A binder for this site on the DUF5071 domain-containing protein from Roseibium faces a surface of mixed chemistry. Tryptophan and proline rings lie in loops among acidic, basic and amide side chains, and covering the nonpolar groups risks stripping water from their polar neighbours. The candidates below are variants of a 92-residue minibinder, each made from the best design so far, called the template. All structures and outcomes are computed rather than measured.

The target sequence is: MDPTDFLTEELAGLDWKQPKEVQASAKESIRRKIGDDLSPLMIQNLRKTQWENAAEILEGLEPSKVVQFVPDLLEWLKDMNWPGADRVKKICLNFEKHELLPDIDAKISKAREDTDEDWVEALLSLQREVKDRAN

The starting binder is: SEFDKLTVEERIEVLKEALKLKPYSKTLAINIKLLIELLETGGSEESTAKFAEHVKGYNPNDPPDEAMAYLEFIAKSLFRNVFNDLMAIKAQ

Here is the predicted structure of the unmutated complex.
């Protein structure tokens, strides 16, 4: 049985149209049950209506688990108007510089190759904030 | 929040002023102009379709209520971000 199969109903509870108590219960259940593989909480594996709640779950997890998914988190910044994008940026700002800067550089190169101006600007802004951060 | 209390007309003026004061990317400037049009028409079918065409991740094959909720979210998020840009500029 695929490990993500037992999360299917909990993930459906993350939909922002669900009653607030259903959303809260789903977030708590996923936080308790999800292991080290956080891929079920990345935007490519979710519907847009689940993204805000997924970002909230990630914010509550140990940074050492979340940092393994930095490349996916940087994809979430393609449009800073996206659900969860502001929160994901804040999550990234809690990582150590050496854990983040190489991946930011790689994604800036990809975004420039794709001519994605908004993504480039978001990544440069994050990079600047990380470099300017005290400690 | 201050922006939650703004009238439609005040929201349009915020967007127009921000376009004048900040050098947004071509793509983002187009999105802001289309949001202005969306607000000016009260969400006409044509203005909504134009806005949707320029929203990353919009999928017309999604369930209609989900697709519209997504567009409403993006419109609100775009406005909030532009409002914050304008406030930051004015605070300088």
């Amino acid at each position: 049985m695929d490990p993500t199969d037992f999360l299917t109903e909990e993930l459906a509870g993350l939909d922002w149209k669900q009653p607030k108590e259903v959303q809260a219960s789903a977030k708590e259940s996923i936080r308790r049950k999800i292991g080290d593989d956080l891929s079920p909480l990345m935007i490519q594996n979710l519907r847009k209506t689940q993204w805000e709640n997924a970002a909230e779950i990630l914010e509550g997890l140990e940074p050492s688990k979340v940092v393994q998914f930095v490349p996916d988190l940087l994809e979430w910044l393609k449009d800073m108007n996206w659900p969860g994008a502001d929160r994901v940026k804040k999550i990234c700002l809690n990582f150590e510089k050496h854990e983040l800067l190489p991946d930011i550089d790689a994604k800036i190169s990809k975004a420039r190759e794709d001519t994605d101006e908004d993504w480039v600007e978001a990544l440069l802004s994050l990079q600047r904030e990380v470099k300017d951060r005290a400690n | 929040s201050e922006f939650d209390k703004l009238t439609v007309e005040e929201r349009i003026e915020v967007l127009k002023e921000a376009l004048k004061l900040k050098p947004y990317s071509k793509t983002l400037a187009i999105n802001i102009k289309l949001l202005i049009e969306l607000l000016e028409t009260g969400g006409s079918e044509e203005s909504t379709a134009k806005f949707a065409e320029h929203v990353k991740g919009y999928n017309p094959n999604d369930p209609p209520d989900e697709a519209m909720a997504y567009l409403e979210f993006i419109a609100k998020s775009l406005f909030r971000n532009v409002f914050n840009d304008l406030m930051a500029i004015k605070a300088q």

The first candidate, Phe73→Asp, replaces a ring on the binder's fourth helix that rests against target Trp16 and Pro83. It is predicted to bind far more weakly than the template. No reliable bound arrangement emerges, probably because a small, charged carboxylate is a poor partner for these nonpolar rings.

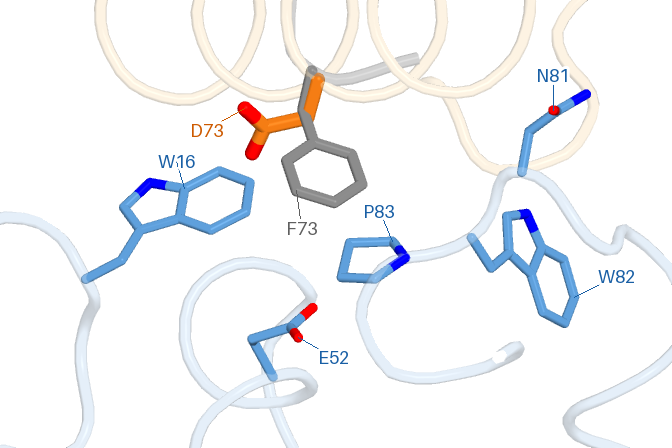
Phe73→Asp is laid onto the template's pose, with the old side chain gray, the new one orange, and target residues including Trp16 and Pro83 blue. Each close-up shows one of several predicted models, with close polar atoms joined by dashes; the text counts only contacts that most of the models share.

Tyr70→Asp, one turn earlier on that helix, removes a side chain that lies against target Lys48 and hydrogen-bonds to target Trp82. The swap is predicted to reduce affinity sharply. The binder's placement is again uncertain, and the loss could reflect the missing ring, the missing hydroxyl or the added charge.

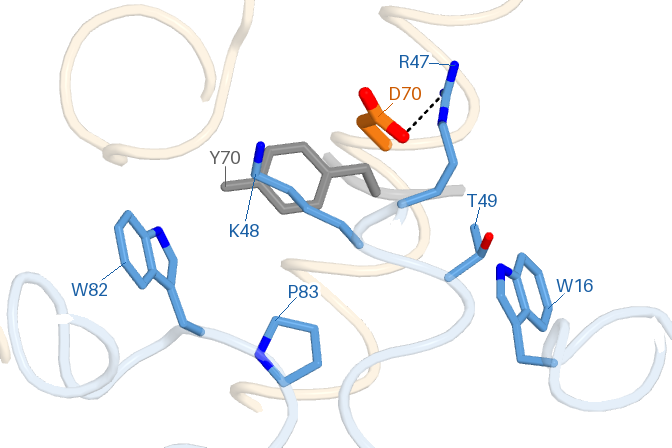
Tyr70→Asp is shown with target Trp16, Lys48, Trp82 and Pro83.

Lys56→Tyr alters a binder loop residue that forms a salt bridge with target Asp116, hydrogen-bonds to the backbone of target Lys78, and meets target Trp82 through packing and a backbone hydrogen bond. Predicted affinity after the swap is greatly reduced. The complex cannot be modelled with confidence, plausibly because tyrosine cannot reproduce the interactions of lysine's flexible chain and charged tip.

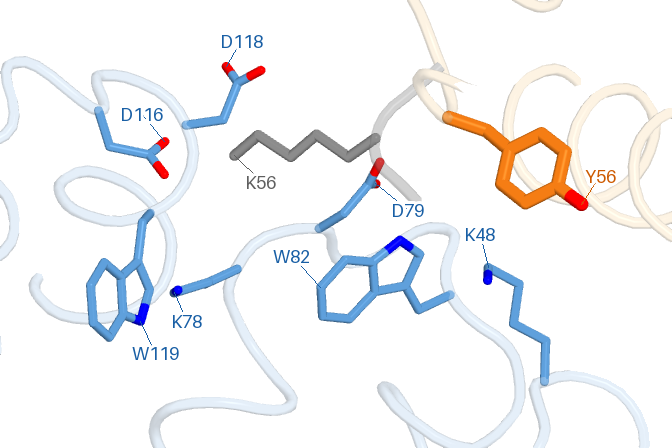
Lys56→Tyr is laid onto the template's pose beside target Lys78, Trp82 and Asp116.

Leu28→Arg changes a residue on the binder's second helix that only grazes target Asn81 and Asp118. The prediction marks this candidate as strongly affinity-enhancing. Arginine forms salt bridges with target Asp79 and Asp118, suggesting that its length and charge engage an acidic patch that leucine leaves unused. This candidate becomes the template.

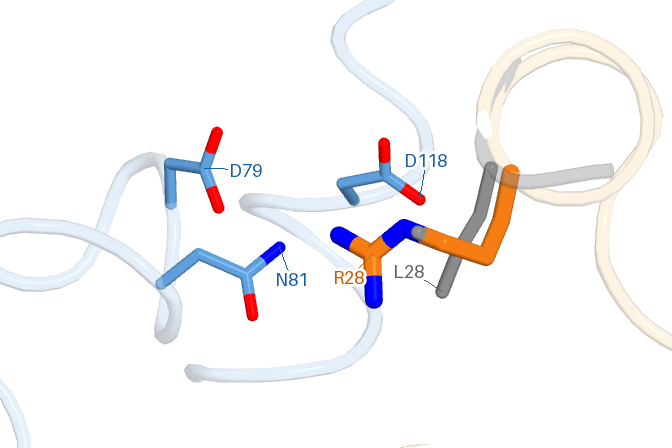
Leu28→Arg is shown with target Asp79, Asn81 and Asp118.

Leu78→Tyr enlarges a fourth-helix side chain that sits against target Asn81. Modelled binding moves steeply downward. Tyrosine keeps that contact, while elsewhere binder Ser25 loses its hydrogen bond to target Asp118, and binder Glu66 and Ser77 gain contacts. These mixed changes do not explain so large a loss.

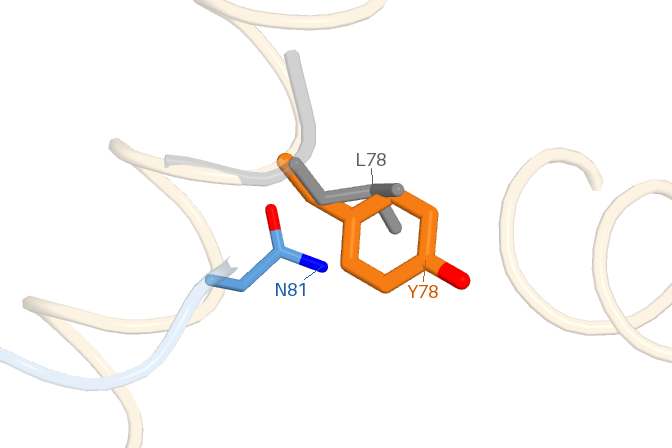
Leu78→Tyr is shown beside target Asn81.

Tyr70→Phe removes the hydroxyl from a ring that, in this template, touches target Lys48 and Trp82 and hydrogen-bonds to the latter. The candidate is expected to bind more strongly than the template. Phenylalanine gives up the hydrogen bond but keeps the packing and extends it to target Pro83, while binder Ser77 gains a hydrogen bond to target Asn81. A wholly nonpolar ring seems to fit better here, and the swap is carried forward.

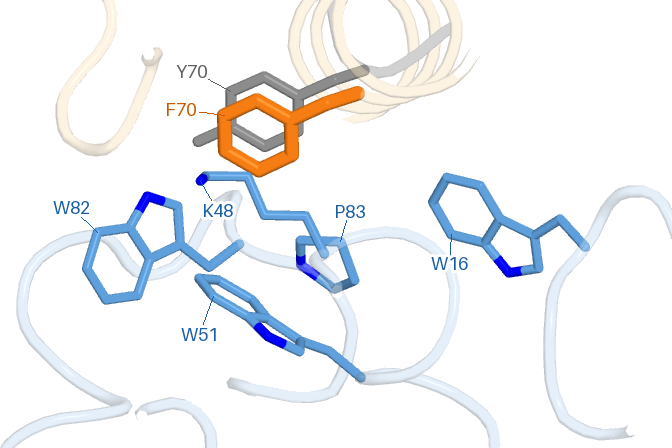
Tyr70→Phe is shown among target Lys48, Trp82 and Pro83.

Ser25→Asn varies a binder loop residue that contacts target Glu117 and hydrogen-bonds to target Asp118. It is predicted to leave affinity about the same. Asparagine retains both interactions, so it appears to serve as well as serine, although a new backbone hydrogen bond from binder Thr27 to target Glu117 brings no evident benefit. The template keeps serine.

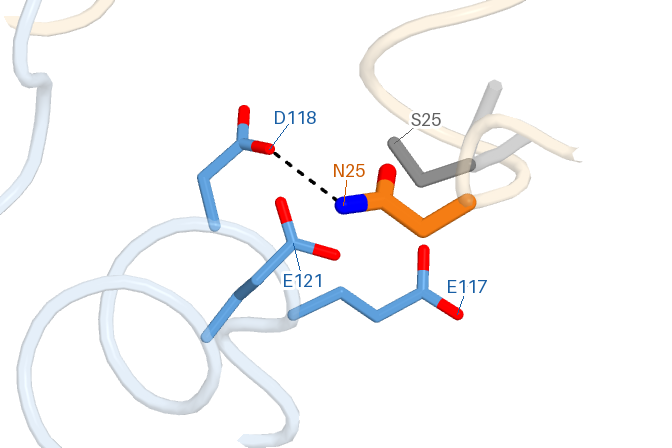
Ser25→Asn is shown with target Glu117, Asp118 and Glu121.

Phe73→Tyr adds a hydroxyl to the ring lying on target Trp16 and Pro83. Computed affinity is essentially unchanged, and the swap is not adopted. Tyrosine preserves the packing and adds a hydrogen bond to target Glu52, which may only repay the cost of taking these polar groups out of water.

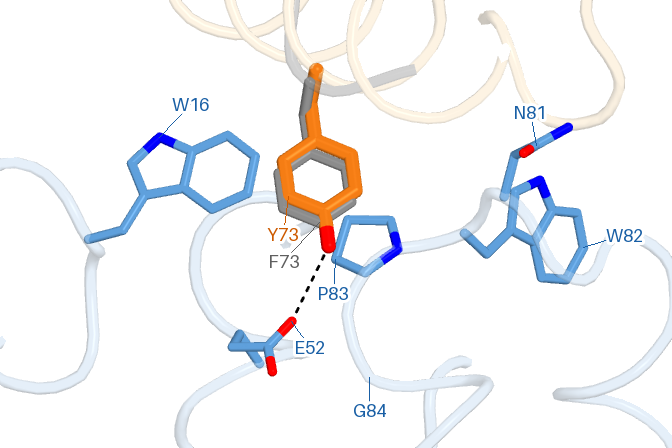
Phe73→Tyr is shown with target Trp16, Glu52 and Pro83.

Phe73→Lys offers the same target residues, Trp16 and Pro83, a flexible, positively charged chain. The prediction classes it as strongly affinity-lowering. Lysine still reaches the tryptophan but loses the proline. Binder Asp62 also loses its salt bridge to target Arg47, and binder Ser77 its hydrogen bond to the backbone of target Asn81. A narrow chain apparently cannot cover what a flat ring spans.

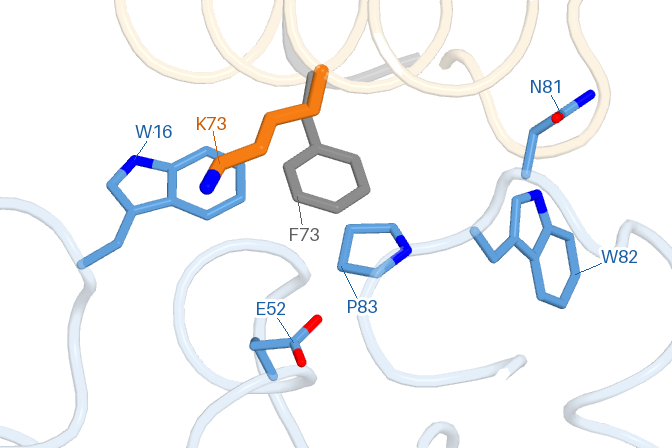
Phe73→Lys is shown against target Trp16, Glu52 and Pro83.

Asp62→Glu/Phe70→Asp lengthens a loop carboxylate paired with target Arg47 and Lys48, and replaces the ring that meets target Lys48, Trp82 and Pro83. In the model, binding moves far downward, and no dependable pose is found. Aspartate at binder position 70 is the likelier cause, given its earlier effect alone, but the contribution of Glu62 cannot be separated.

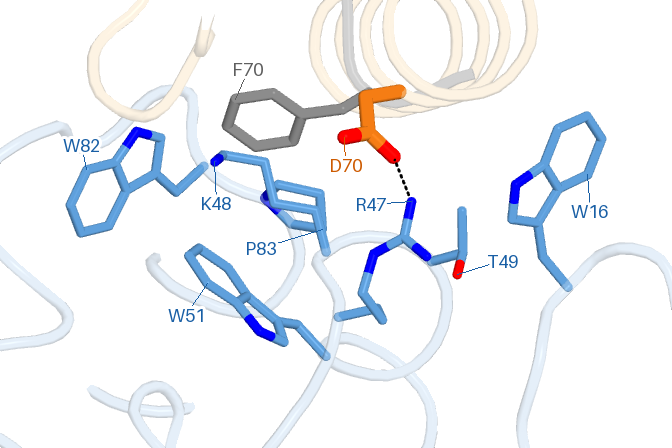
The Phe70→Asp swap is shown with target Lys48, Trp82 and Pro83.

Glu66→Asn/Phe73→Leu makes two changes on the fourth helix. The glutamate forms a salt bridge with target Arg47 and touches target Thr49, close to the like charge of target Asp15, while the phenylalanine covers target Trp16 and Pro83. This candidate is predicted to bind much more weakly than the template, and its placement is unresolved. Leucine may be an inadequate substitute for the ring, though removing the glutamate's charge could also matter.

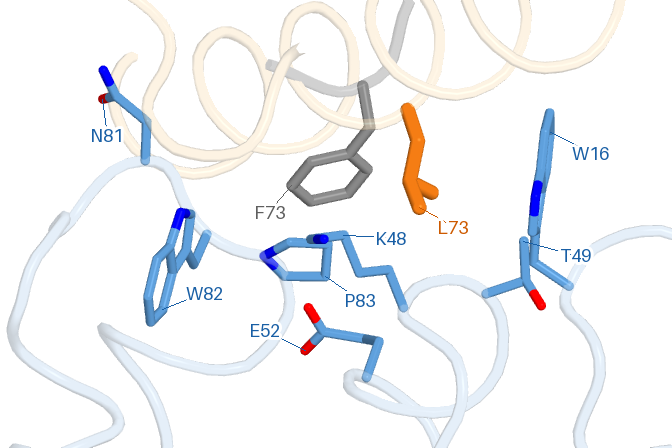
The Phe73→Leu swap is shown with target Trp16, Trp82 and Pro83.

Phe73→Thr puts a small, branched, uncharged residue in place of the ring on target Trp16 and Pro83. The swap is predicted to reduce affinity greatly. Threonine touches only the proline, and binder Lys56 stops packing against target Lys78. Since a neutral residue also fares poorly, the requirement is probably a broad aromatic face rather than merely an absence of charge.

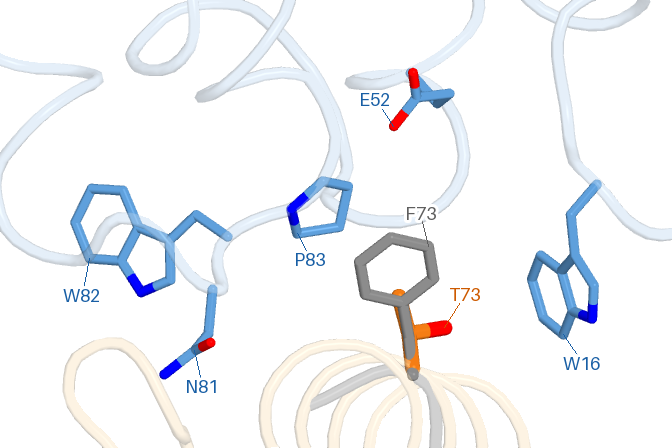
Phe73→Thr is shown beside target Trp16 and Pro83.

Ser25→Thr/Ile74→Tyr alters the loop serine that contacts target Glu117 and Asp118, together with a fourth-helix isoleucine lying against target Asn81 and Trp82. Predicted affinity is improved, and both swaps enter the template. Threonine keeps serine's interactions and adds packing against target Asp118. Tyrosine keeps isoleucine's partners and also touches and hydrogen-bonds to target Asp79. These additions seem to outweigh the loss of binder Arg28's salt bridge to target Asp118 and binder Ser77's hydrogen bond to the target Asn81 backbone, but neither swap can be credited alone.

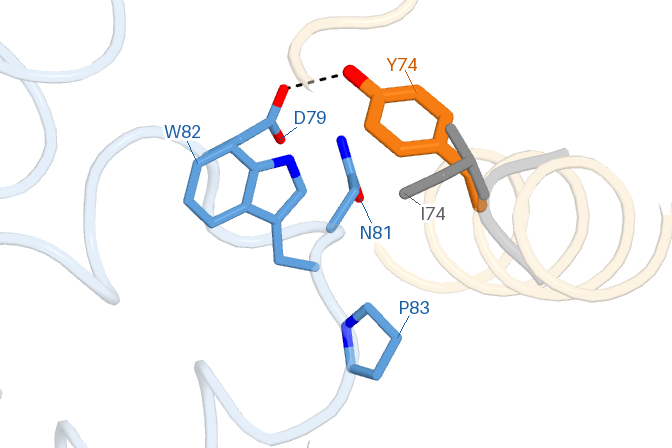
The Ile74→Tyr swap is shown with target Asp79, Asn81 and Trp82.

Lys56→Phe places a nonpolar ring where lysine engages target Lys78, Trp82 and Asp116. The computation marks it as affinity-lowering. Phenylalanine lies against target Lys48 instead, binder Gly57 and Asp62 lose their polar links to that residue, and binder Phe70 leaves target Trp82, although binder Arg28 regains its bridge to target Asp118. As with tyrosine, a ring seems unable to replace lysine's polar interactions.

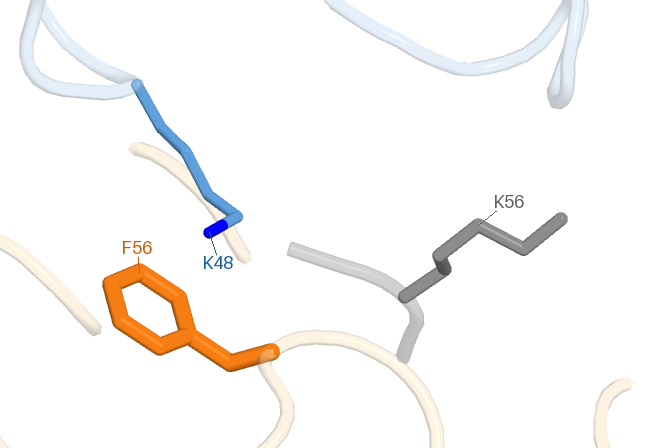
Lys56→Phe is shown beside target Lys48, with the old binder laid onto the new pose.

Ala69→Glu extends a small fourth-helix residue that touches target Trp16. Modelled binding moves neither clearly up nor down, so alanine stays. Glutamate lies against target Trp16 and Lys17 and hydrogen-bonds to the tryptophan, but it also approaches target Asp15, whose repulsion may cancel the gain.

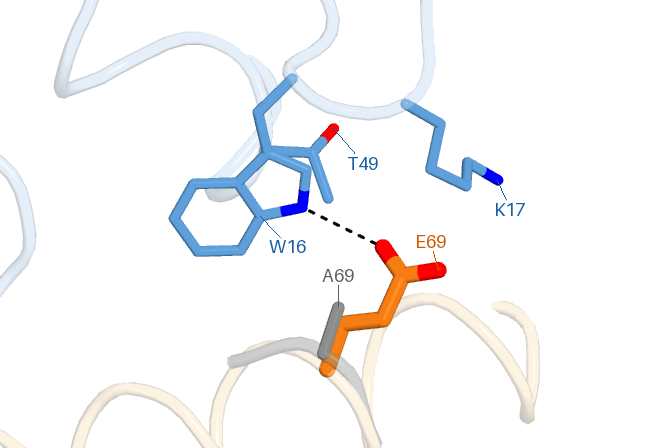
Ala69→Glu is shown with target Trp16, Lys17 and Thr49.

Arg28→Leu/Phe70→Tyr restores two starting residues. The arginine currently pairs with target Asp79 and rests on target Asp118, and the phenylalanine contacts target Lys48, Trp82 and Pro83. The candidate is expected to bind more weakly than the template. Leucine scarcely reaches the target, and tyrosine trades packing against target Trp82 for a hydrogen bond. The direction agrees with the earlier single swaps at both positions, although their shares here are unknown.

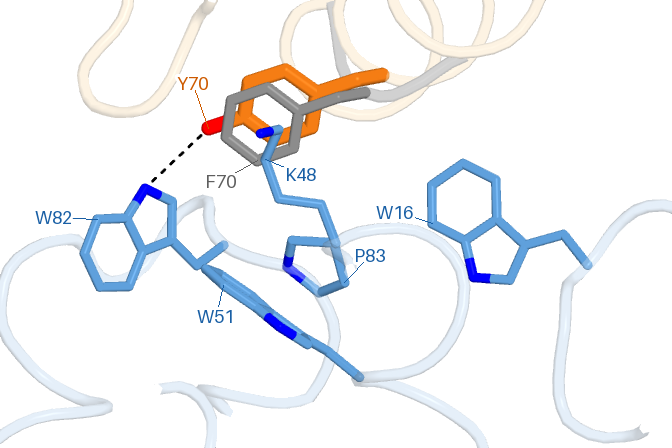
The Phe70→Tyr swap is shown with target Lys48, Trp82 and Pro83.

Phe70→Tyr/Tyr74→Ile combines the same change to the ring on target Lys48, Trp82 and Pro83 with replacement of the tyrosine that contacts target Asp79, Asn81 and Trp82. Computed affinity is reduced. Binder Tyr70 hydrogen-bonds to target Trp82 but loses target Pro83, and binder Ile74 does not reach target Asp79. Because the swap at position 70 could account for the decline by itself, the value of Tyr74 remains unsettled.

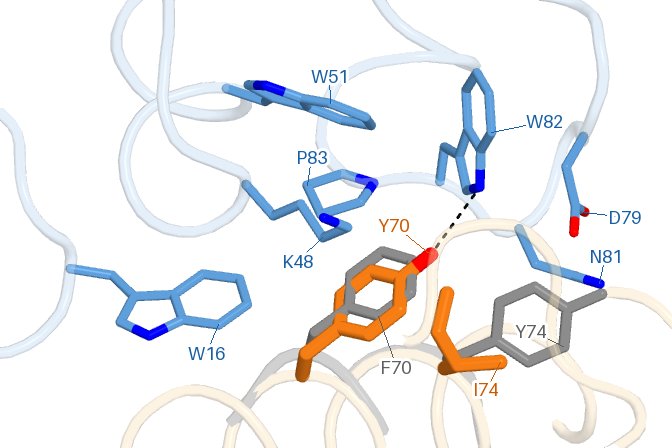
Phe70→Tyr/Tyr74→Ile is shown with target Lys48, Asp79, Asn81, Trp82 and Pro83.

Asp65→Pro/Glu66→Gln removes adjacent negative charges from the fourth helix. The aspartate only brushes target Lys17, while the glutamate pairs with target Arg47, touches target Thr49 and lies near target Asp15. The prediction rates this candidate as roughly affinity-preserving, and the template stands. Proline makes no lasting contact, glutamine keeps only target Thr49, and binder Arg28 regains its bridge to target Asp118. That gain, along with relief of the repulsion, may offset the lost salt bridge.

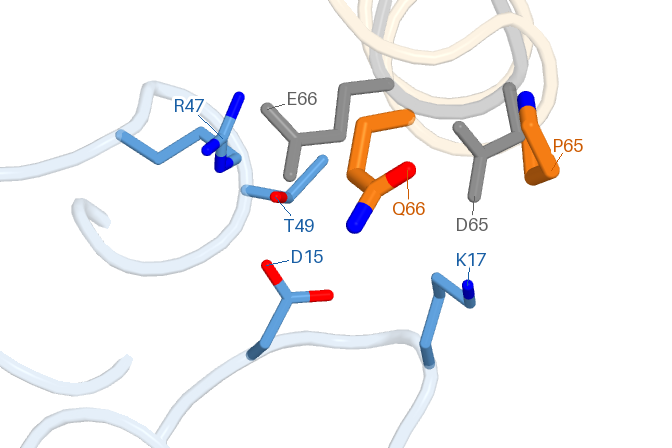
Asp65→Pro/Glu66→Gln is shown with target Asp15, Lys17, Arg47 and Thr49.

Asp65→Gln changes only the aspartate in glancing contact with target Lys17. In the model, binding moves appreciably in neither direction, and the swap is not kept. Glutamine finds no stable partner, suggesting that this position contributes little to the interface.

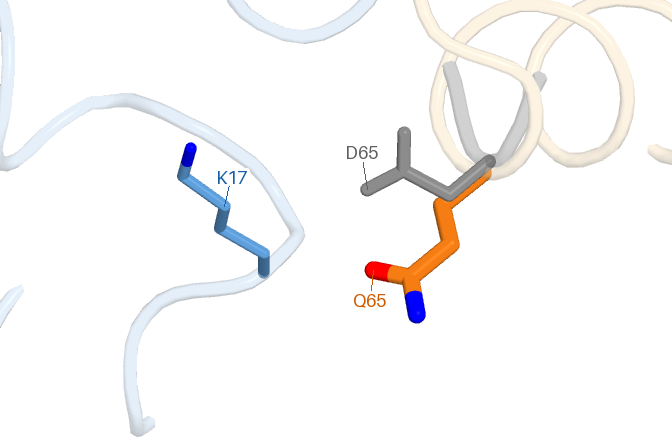
Asp65→Gln is shown near target Lys17.

The best design overall carries Ser25→Thr/Leu28→Arg/Tyr70→Phe/Ile74→Tyr. It is predicted to bind far more strongly than the starting binder, and its interface is modelled with confidence.

Its sequence is: SEFDKLTVEERIEVLKEALKLKPYTKTRAINIKLLIELLETGGSEESTAKFAEHVKGYNPNDPPDEAMAFLEFYAKSLFRNVFNDLMAIKAQ

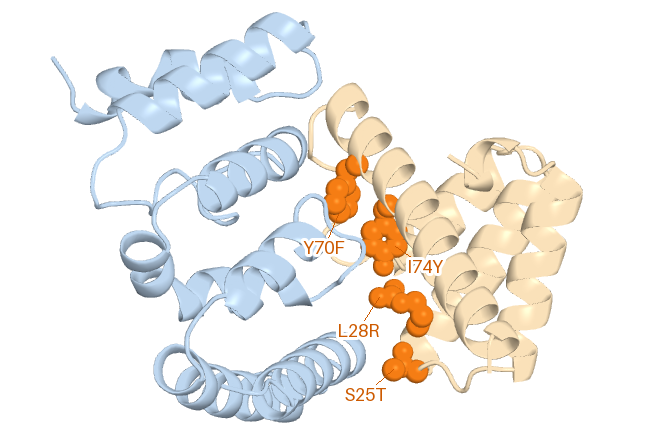
The whole final complex is shown with the target pale blue, the binder pale orange, and side chains that differ from the start as orange spheres.

For this target, the predictions favor aromatic packing flanked by well-placed positive charges. Binder position 73 calls for a ring, phenylalanine or tyrosine, that spans target Trp16 and Pro83, and position 70 does best with phenylalanine against target Lys48, Trp82 and Pro83. Lysine is favored at binder position 56, where it reaches target Asp116 and the backbone of target Lys78, and arginine at position 28, facing target Asp79 and Asp118. Binder Thr25 and Tyr74 are favored as a pair, adding contacts to that same acidic patch.

The predictions disfavor charged or small residues in place of the rings at binder positions 70 and 73, aromatic residues at 56, leucine at 28, and tyrosine in place of leucine at 78. Positions 65 and 69 tolerate the swaps tried, as does position 66 when glutamine accompanies proline at 65. An added hydrogen bond does not by itself promise higher predicted affinity, particularly where it comes with less ring packing or brings like charges together.